The target is bacterial Cas2, a CRISPR-associated endoribonuclease, and the binder is a nanobody.

Target sequence: MRIVLFFDLPVTTKVARRHYTRFHAFLLRDGYDMLQFSVYSRLCNGMDQSQKHLVRIEQNLPPEGSIRTLCLTDKQFGRMQHWIGAPTQHEKKVTSQQLILL

Starting nanobody: QVQLVESGGGSVQAGGSLRLSCAASGNTRLIFAMGWFRQGPGKEREGVASIITRDGSTYYTDSVKGRFTISQDNAKNTIYLQMNSLKPEDTAMYFCAGKAIPTDVVLDPDDYTYWGRGTQVTVSS

Here is the predicted structure of the unmutated complex.
């Protein structure tokens, strides 16, 4: 199971950019991989663990902007199309039958 | 996650030249822009030059325009600062930095997330 996070955060003031940077750093520390700017994903071990991850997001919210999350199965996430660019290393570890054997 | 390593600092006489290098490694996809910052004794860190890695757009503080040139080699994940016509006022610790926020505000050190350890540049009169 994967949590996918999308945000649109204000960047027009120095305070807003500080909040952006802090939230970005929090996501990386909390085990998220940045798929592309403003889009992140992390592995989640079942629905109970997903709630713990969502609670930590709520505790670290910036004061303004839009933040959305979506929980996907590994199969749904593995169906992601890559039209331009390469998958991240984190995506490669979790998108195939070979990852199950690891 | 991201590691930045500067090189090329040293001592030079006024009017001389130096070339700084900064190699990025690790998850370099996290970097929207890279820049050079400097801090003199008892002074605040200030922006010198920056480059947006995707399109190669460059930005300079006024005091270095026409003397300094930032460039990149994307195949090596490396940026450079060519410093010509050096002045004693250019004496500082020079830092490479990486910016995670995708905005055009690119010379403010408070907007940068990843930092190198710095390299000393000393310009004698």
């Amino acid at each position: 199971m994967r949590i996918v996070l999308f945000f649109d955060l204000p960047v027009t003031t120095k305070v807003a950019r500080r909040h952006y940077t802090r939230f970005h750093a929090f996501l990386l520390r909390d085990g998220y991989d940045m798929l592309q700017f403003s889009v992140y994903s992390r592995l989640c071990n079942g629905m109970d663990q997903s709630q713990k991850h969502l609670v930590r997001i709520e505790q670290n919210l910036p004061p303004e902007g839009s933040i959305r999350t979506l929980c996907l199965t590994d199969k749904q996430f593995g169906r992601m199309q890559h039209w331009i660019g390469a998958p991240t290393q984190h995506e490669k570890k979790v998108t195939s039958q070979q990852l199950i054997l690891l | 996650q991201v590691q930045l390593v500067e090189s090329g600092g040293g001592s030079v006489q006024a009017g001389g030249s130096l070339r700084l290098s900064c190699a990025a490694s690790g998850n370099t996809r996290l970097i929207f822009a890279m820049g050079w910052f400097r801090q003199g004794p008892g002074k605040e860190r200030e922006g010198v030059a920056s480059i947006i890695t995707r399109d190669g757009s460059t930005y300079y503080t006024d005091s270095v325009k026409g003397r300094f040139t930032i460039s990149q080699d994307n195949a090596k994940n490396t940026i450079y600062l060519q410093m010509n016509s050096l002045k004693p006022e250019d004496t500082a610790m020079y830092f490479c930095a990486g910016k995670a926020i995708p905005t055009d505000v690119v010379l403010d050190p408070d907007d940068y997330t990843y930092w190198g350890r710095g390299t000393q540049v000393t310009v004698s009169s």

The site on Cas2 spans helical residues Lys14, Arg17, Tyr20, Thr21, His24 and Leu28, strand residues Met34, Leu35 and Gln36, and loop residues Val11, Phe37, Ala86 and Thr88. Numbering runs sequentially along each chain, without an antibody scheme. Every structure and outcome here is a model's prediction, untested by experiment. Each trial edits the working design, the best so far, and is compared with it.

Problem: What does Arg29Ile do in the nanobody's CDR1 loop?

Solution: The modelled interface deteriorates. Arg29 lies against the target's Thr88, whereas with isoleucine the binder cannot be placed reliably. A short, branched hydrocarbon may lack the reach or polar tip needed here.

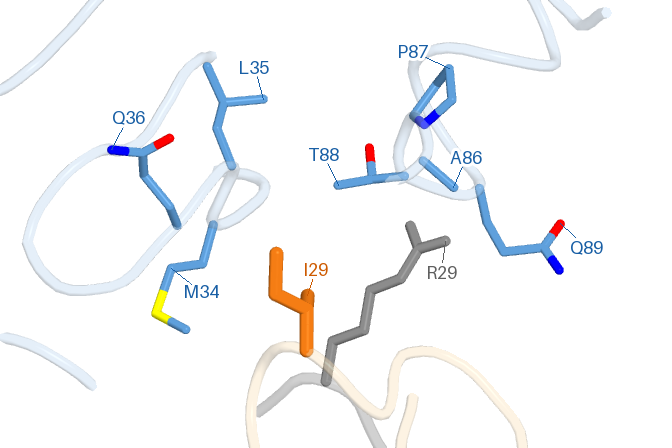
Arg29Ile near target Met34 to Gln36 and Ala86 to Gln89, with the old side chain gray, the new one orange and target residues blue. The close-ups each come from a single predicted structure, whose polar contacts are dashed; only those that persist from model to model count as bonds in the text.

Problem: How does Phe32Trp, also in CDR1, fare?

Solution: Computed binding is essentially unchanged. Either aromatic side chain rests on the target's Phe37, and the larger one finds no new partner. The edit is not kept.

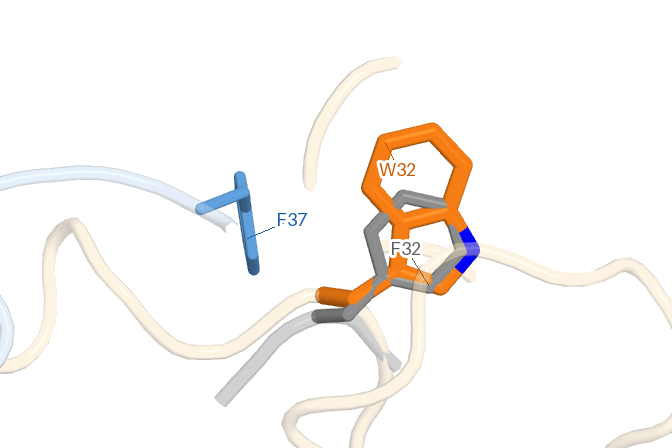
Phe32Trp beside target Phe37.

Problem: What follows from Leu30Asn in CDR1?

Solution: The predicted effect is neutral, so Leu30 stays. Leucine touches the target's Leu28 and Met34, asparagine only Met34. Elsewhere, binder Tyr114 takes up Leu28 and binder Asn27 hydrogen-bonds to target Asp33, which may offset the loss.

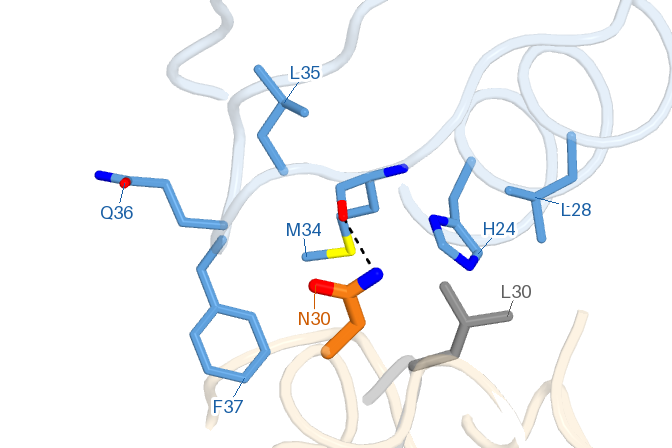
Leu30Asn near target His24, Leu28, Met34 and Phe37.

Problem: What happens when Arg29Ala is paired with Pro102Tyr in CDR3?

Solution: The modelled interaction gets weaker. Arg29 meets the target's Thr88, and Pro102 its Tyr20 and Phe37, but the edited binder has no dependable placement. Shortening the arginine or replacing the rigid proline could each be responsible.

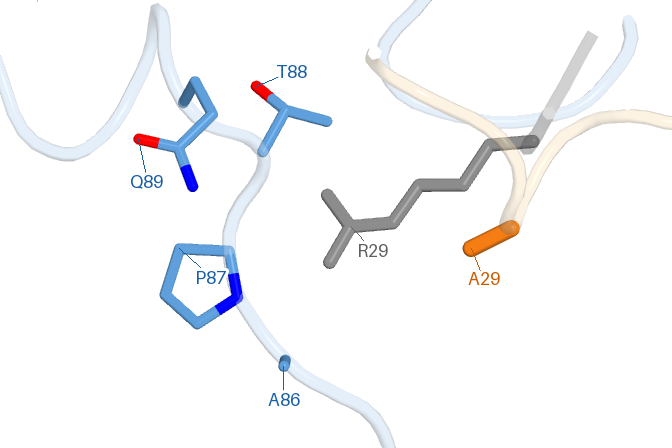
Arg29Ala near target Ala86, Pro87, Thr88 and Gln89.

Problem: How does the design respond to Ile101Tyr in CDR3?

Solution: Computed binding goes down. Ile101 nestles among the target's Val11, Arg17 and Tyr20; with tyrosine, the arrangement of the complex becomes uncertain. The ring may fit this space poorly.

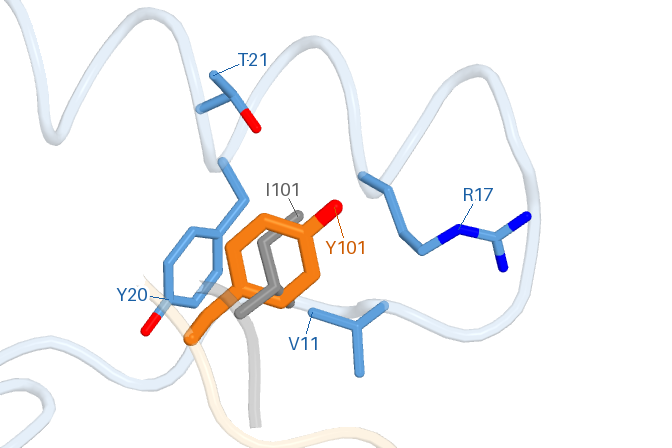
Ile101Tyr among target Val11, Arg17, Tyr20 and Thr21.

Problem: What if Phe32Trp comes together with Thr103Val in CDR3?

Solution: The modelled interface improves, and both edits enter the working design. Trp32 still meets the target's Phe37, Val103 meets Val11 as threonine did, and binder Tyr114 gains contact with Leu28. Since Phe32Trp alone is neutral, swapping threonine's hydroxyl for a methyl beside nonpolar Val11 plausibly helps here, though perhaps only alongside Trp32.

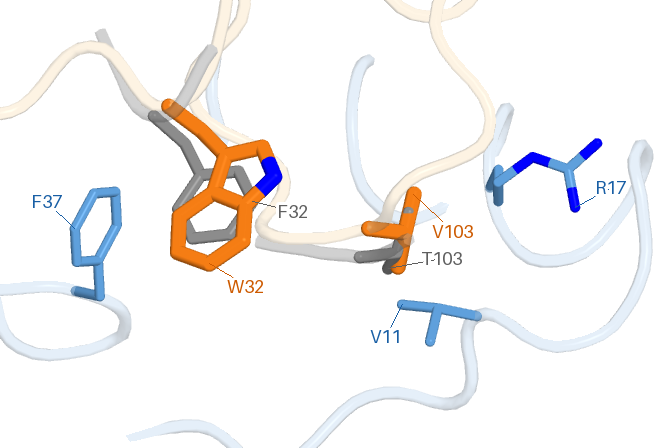
Thr103Val and Phe32Trp with target Val11, Arg17 and Phe37.

Problem: What is the effect of Ile101Phe?

Solution: Computed binding drops sharply. Isoleucine's fit against the target's Val11, Arg17 and Tyr20 gives way to an unresolved binding geometry. Phenylalanine lacks tyrosine's hydroxyl, so ring size or shape is the likelier difficulty for both.

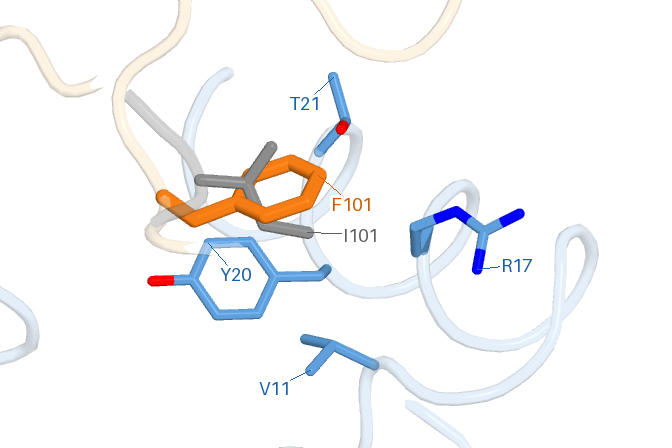
Ile101Phe among target Val11, Arg17, Tyr20 and Thr21.

Problem: How do Ile101Thr and Asp108Phe, both in CDR3, act together?

Solution: The predicted effect is strongly negative, and the model cannot settle on a complex. One edit shrinks the side chain against the target's Val11, Arg17 and Tyr20; the other removes the charge that forms a salt bridge with Lys14. Their shares cannot be separated here.

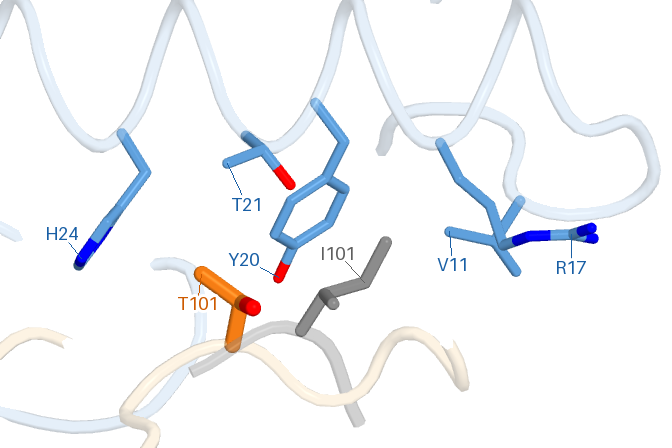
Ile101Thr near target Val11, Arg17, Tyr20, Thr21 and His24.

Problem: What does Asp108Asn do by itself?

Solution: The modelled interaction weakens, leaving the binder's position in doubt. Asparagine has nearly aspartate's shape but cannot form its salt bridge with the target's Lys14, which suggests that the charge matters.

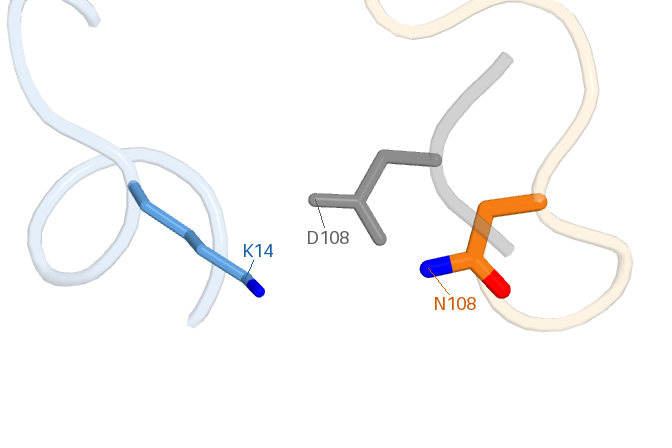
Asp108Asn beside target Lys14.

Problem: What comes of combining Val103Ala with Asp108Leu?

Solution: The modelled interface deteriorates, with no trustworthy arrangement to inspect. Alanine offers the target's Val11 less surface than valine, and leucine cannot pair with the charge of Lys14. This fits a need for an acid at 108, although either edit could contribute.

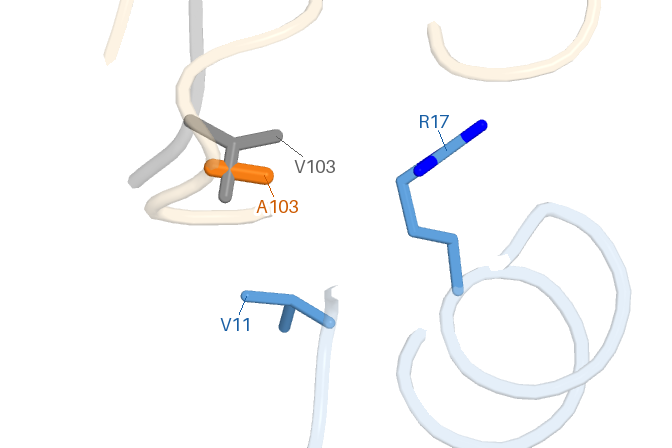
Val103Ala near target Val11 and Arg17.

Problem: How does Lys99Leu in CDR3 fare?

Solution: Computed binding goes up, and Leu99 joins the working design. Neither lysine nor leucine touches the target consistently, and binder Val105 and Tyr114 lose their respective contacts with Arg17 and Leu28. The contacts do not explain the gain; a change in loop shape or one less positive charge near a basic surface might.

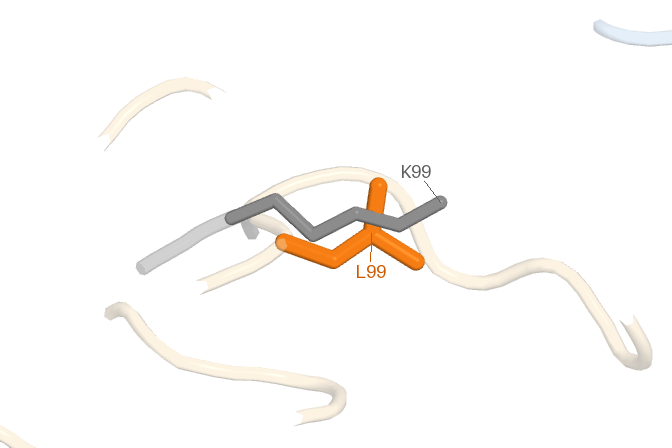
Lys99Leu, with no target residue close enough to be drawn.

Problem: What does Ile101Thr do alone in this working design?

Solution: The predicted effect is negative. Threonine retains the target's Val11 and Tyr20 but loses Arg17. With both aromatic replacements also faring worse, the space appears to suit isoleucine's intermediate size and nonpolar, branched shape.

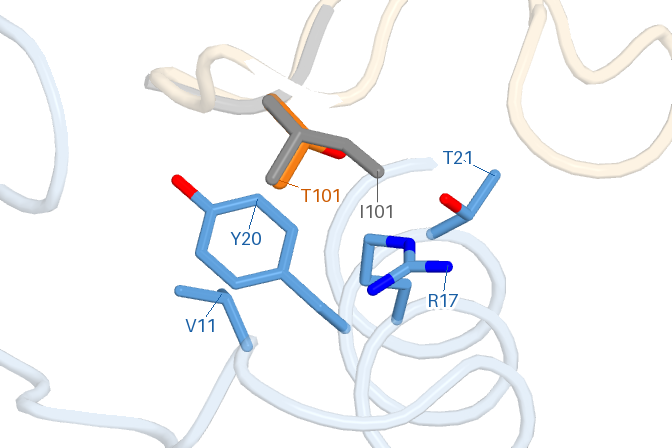
Ile101Thr among target Val11, Arg17, Tyr20 and Thr21.

Problem: What happens with Leu30Ile in CDR1 plus Asp111Ser in CDR3?

Solution: The modelled interaction gets much weaker. Ile30 keeps the target's Met34 but loses Leu28. Ser111 still touches Arg17, trading the salt bridge for a hydrogen bond and adding a backbone hydrogen bond with Thr21. Binder Val105 regains Arg17, but Pro102 leaves Tyr20, and Asp108 merely touches Lys14 without its salt bridge. Losing two charge pairs is a plausible cause, though neither edit is isolated.

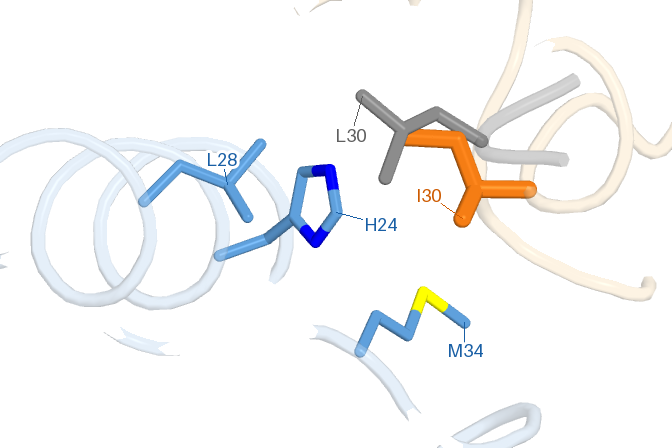
Leu30Ile near target His24, Leu28 and Met34.

Problem: What does Val103Thr, a return to the starting residue, do now?

Solution: The modelled interface improves greatly, and the working design takes Thr103. Both side chains touch the target's Val11 and, by this stage, Arg17; binder Val105 also recovers its Arg17 contact. These small changes hardly account for so large a gain. Valine was favored before Leu99 arrived, so the preference here seems to depend on the surrounding loop.

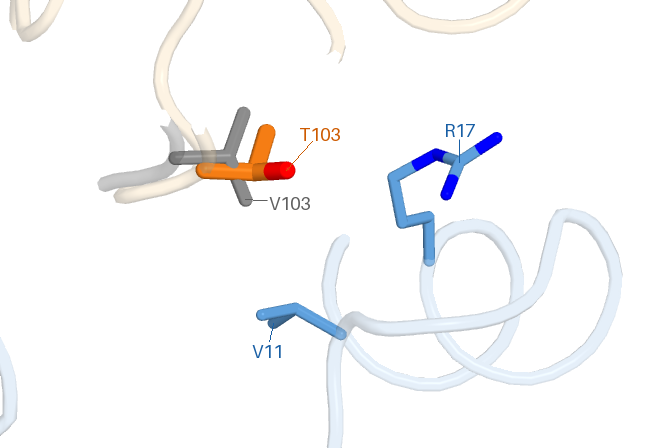
Val103Thr beside target Val11 and Arg17.

Problem: How does Leu30Ser compare?

Solution: Computed binding falls. Leucine covers the target's Leu28 and Met34, while serine only grazes His24, Met34 and Phe37, despite a hydrogen bond gained between binder Tyr114 and His24. Since asparagine was tolerated earlier, enough bulk to lie against Met34 may matter more than strict hydrophobicity.

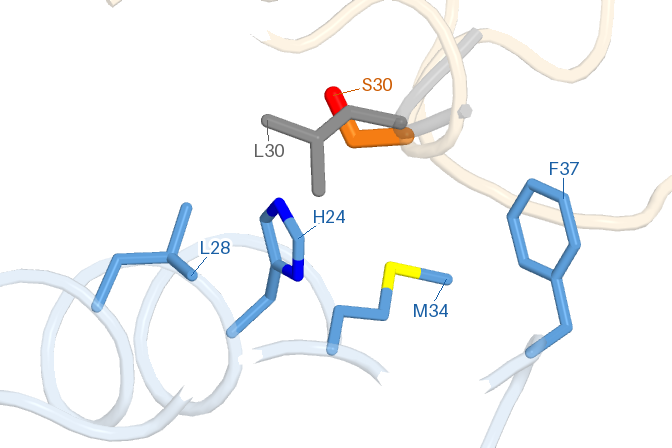
Leu30Ser near target His24, Leu28, Met34 and Phe37.

Problem: What results from Ile31Glu in CDR1 with Val105Trp in CDR3?

Solution: The predicted effect is large and negative. Residue 31 still only brushes the target's Phe37, and residue 105 still meets Arg17. Binder Ala100 and Tyr114 gain contacts with His24, but Leu30 loses Leu28 and Pro102 loses Phe37. The new charge or the added bulk may shift the loops.

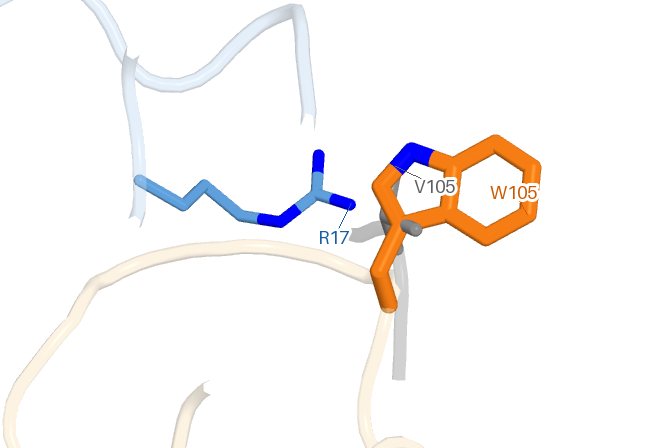
Val105Trp beside target Arg17.

Problem: What does Tyr114Arg in CDR3 change?

Solution: The modelled interaction stays about level, and the edit is not adopted. Tyrosine only skims the target's His24 and Leu28, and arginine makes no lasting contact, so little seems to be at stake here.

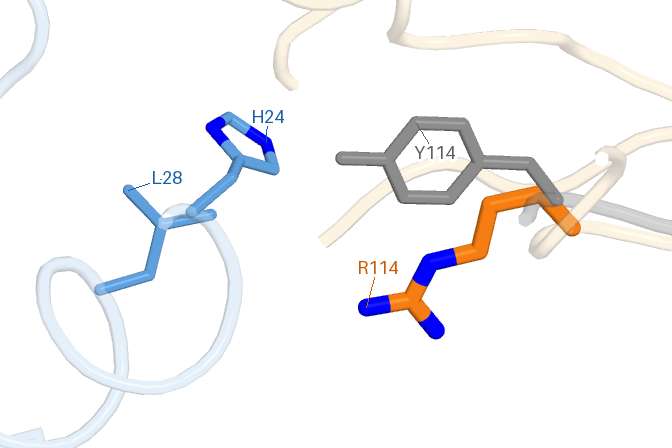
Tyr114Arg near target His24 and Leu28.

The best design overall carries Phe32Trp and Lys99Leu, with position 103 back at threonine. Its interface is predicted with confidence, and its computed binding is far better than the start's.

Final nanobody: QVQLVESGGGSVQAGGSLRLSCAASGNTRLIWAMGWFRQGPGKEREGVASIITRDGSTYYTDSVKGRFTISQDNAKNTIYLQMNSLKPEDTAMYFCAGLAIPTDVVLDPDDYTYWGRGTQVTVSS

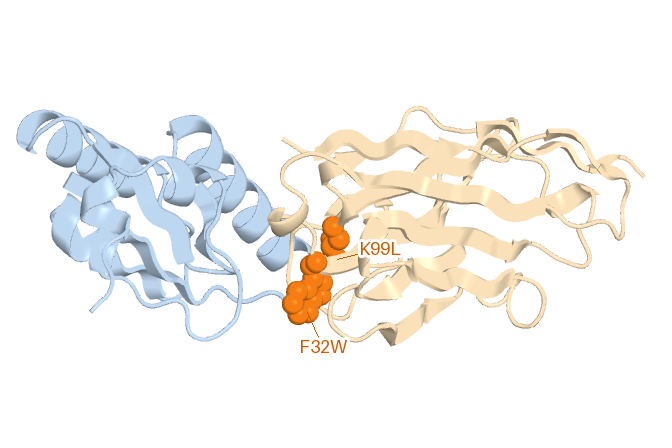
The whole final complex, with the target pale blue, the binder pale orange and side chains that differ from the start as orange spheres.

The predictions favor a binder that combines close packing with acidic partners for Cas2's basic helix. In CDR3, Ile101 fits among the target's Val11, Arg17 and Tyr20, Pro102 lies on Tyr20 and Phe37, and the compact Thr103 and Val105 border Arg17. Binder Asp108 and Asp110 pair with Lys14, and Asp111 with Arg17; of these, only Asp108 is tested alone. Leucine is favored over lysine at 99, apparently indirectly, and threonine at 103 alongside it.

In CDR1, the predictions favor the long, polar Arg29, which in the final model touches the target's Thr88 and hydrogen-bonds to the backbone of Leu35 and Ala86. They also favor a medium-sized residue at 30 against Met34, and accept either phenylalanine or tryptophan at 32 against Phe37. They argue against rings or threonine at 101, shortening Arg29, serine at 30, and removing the acids that face the helix.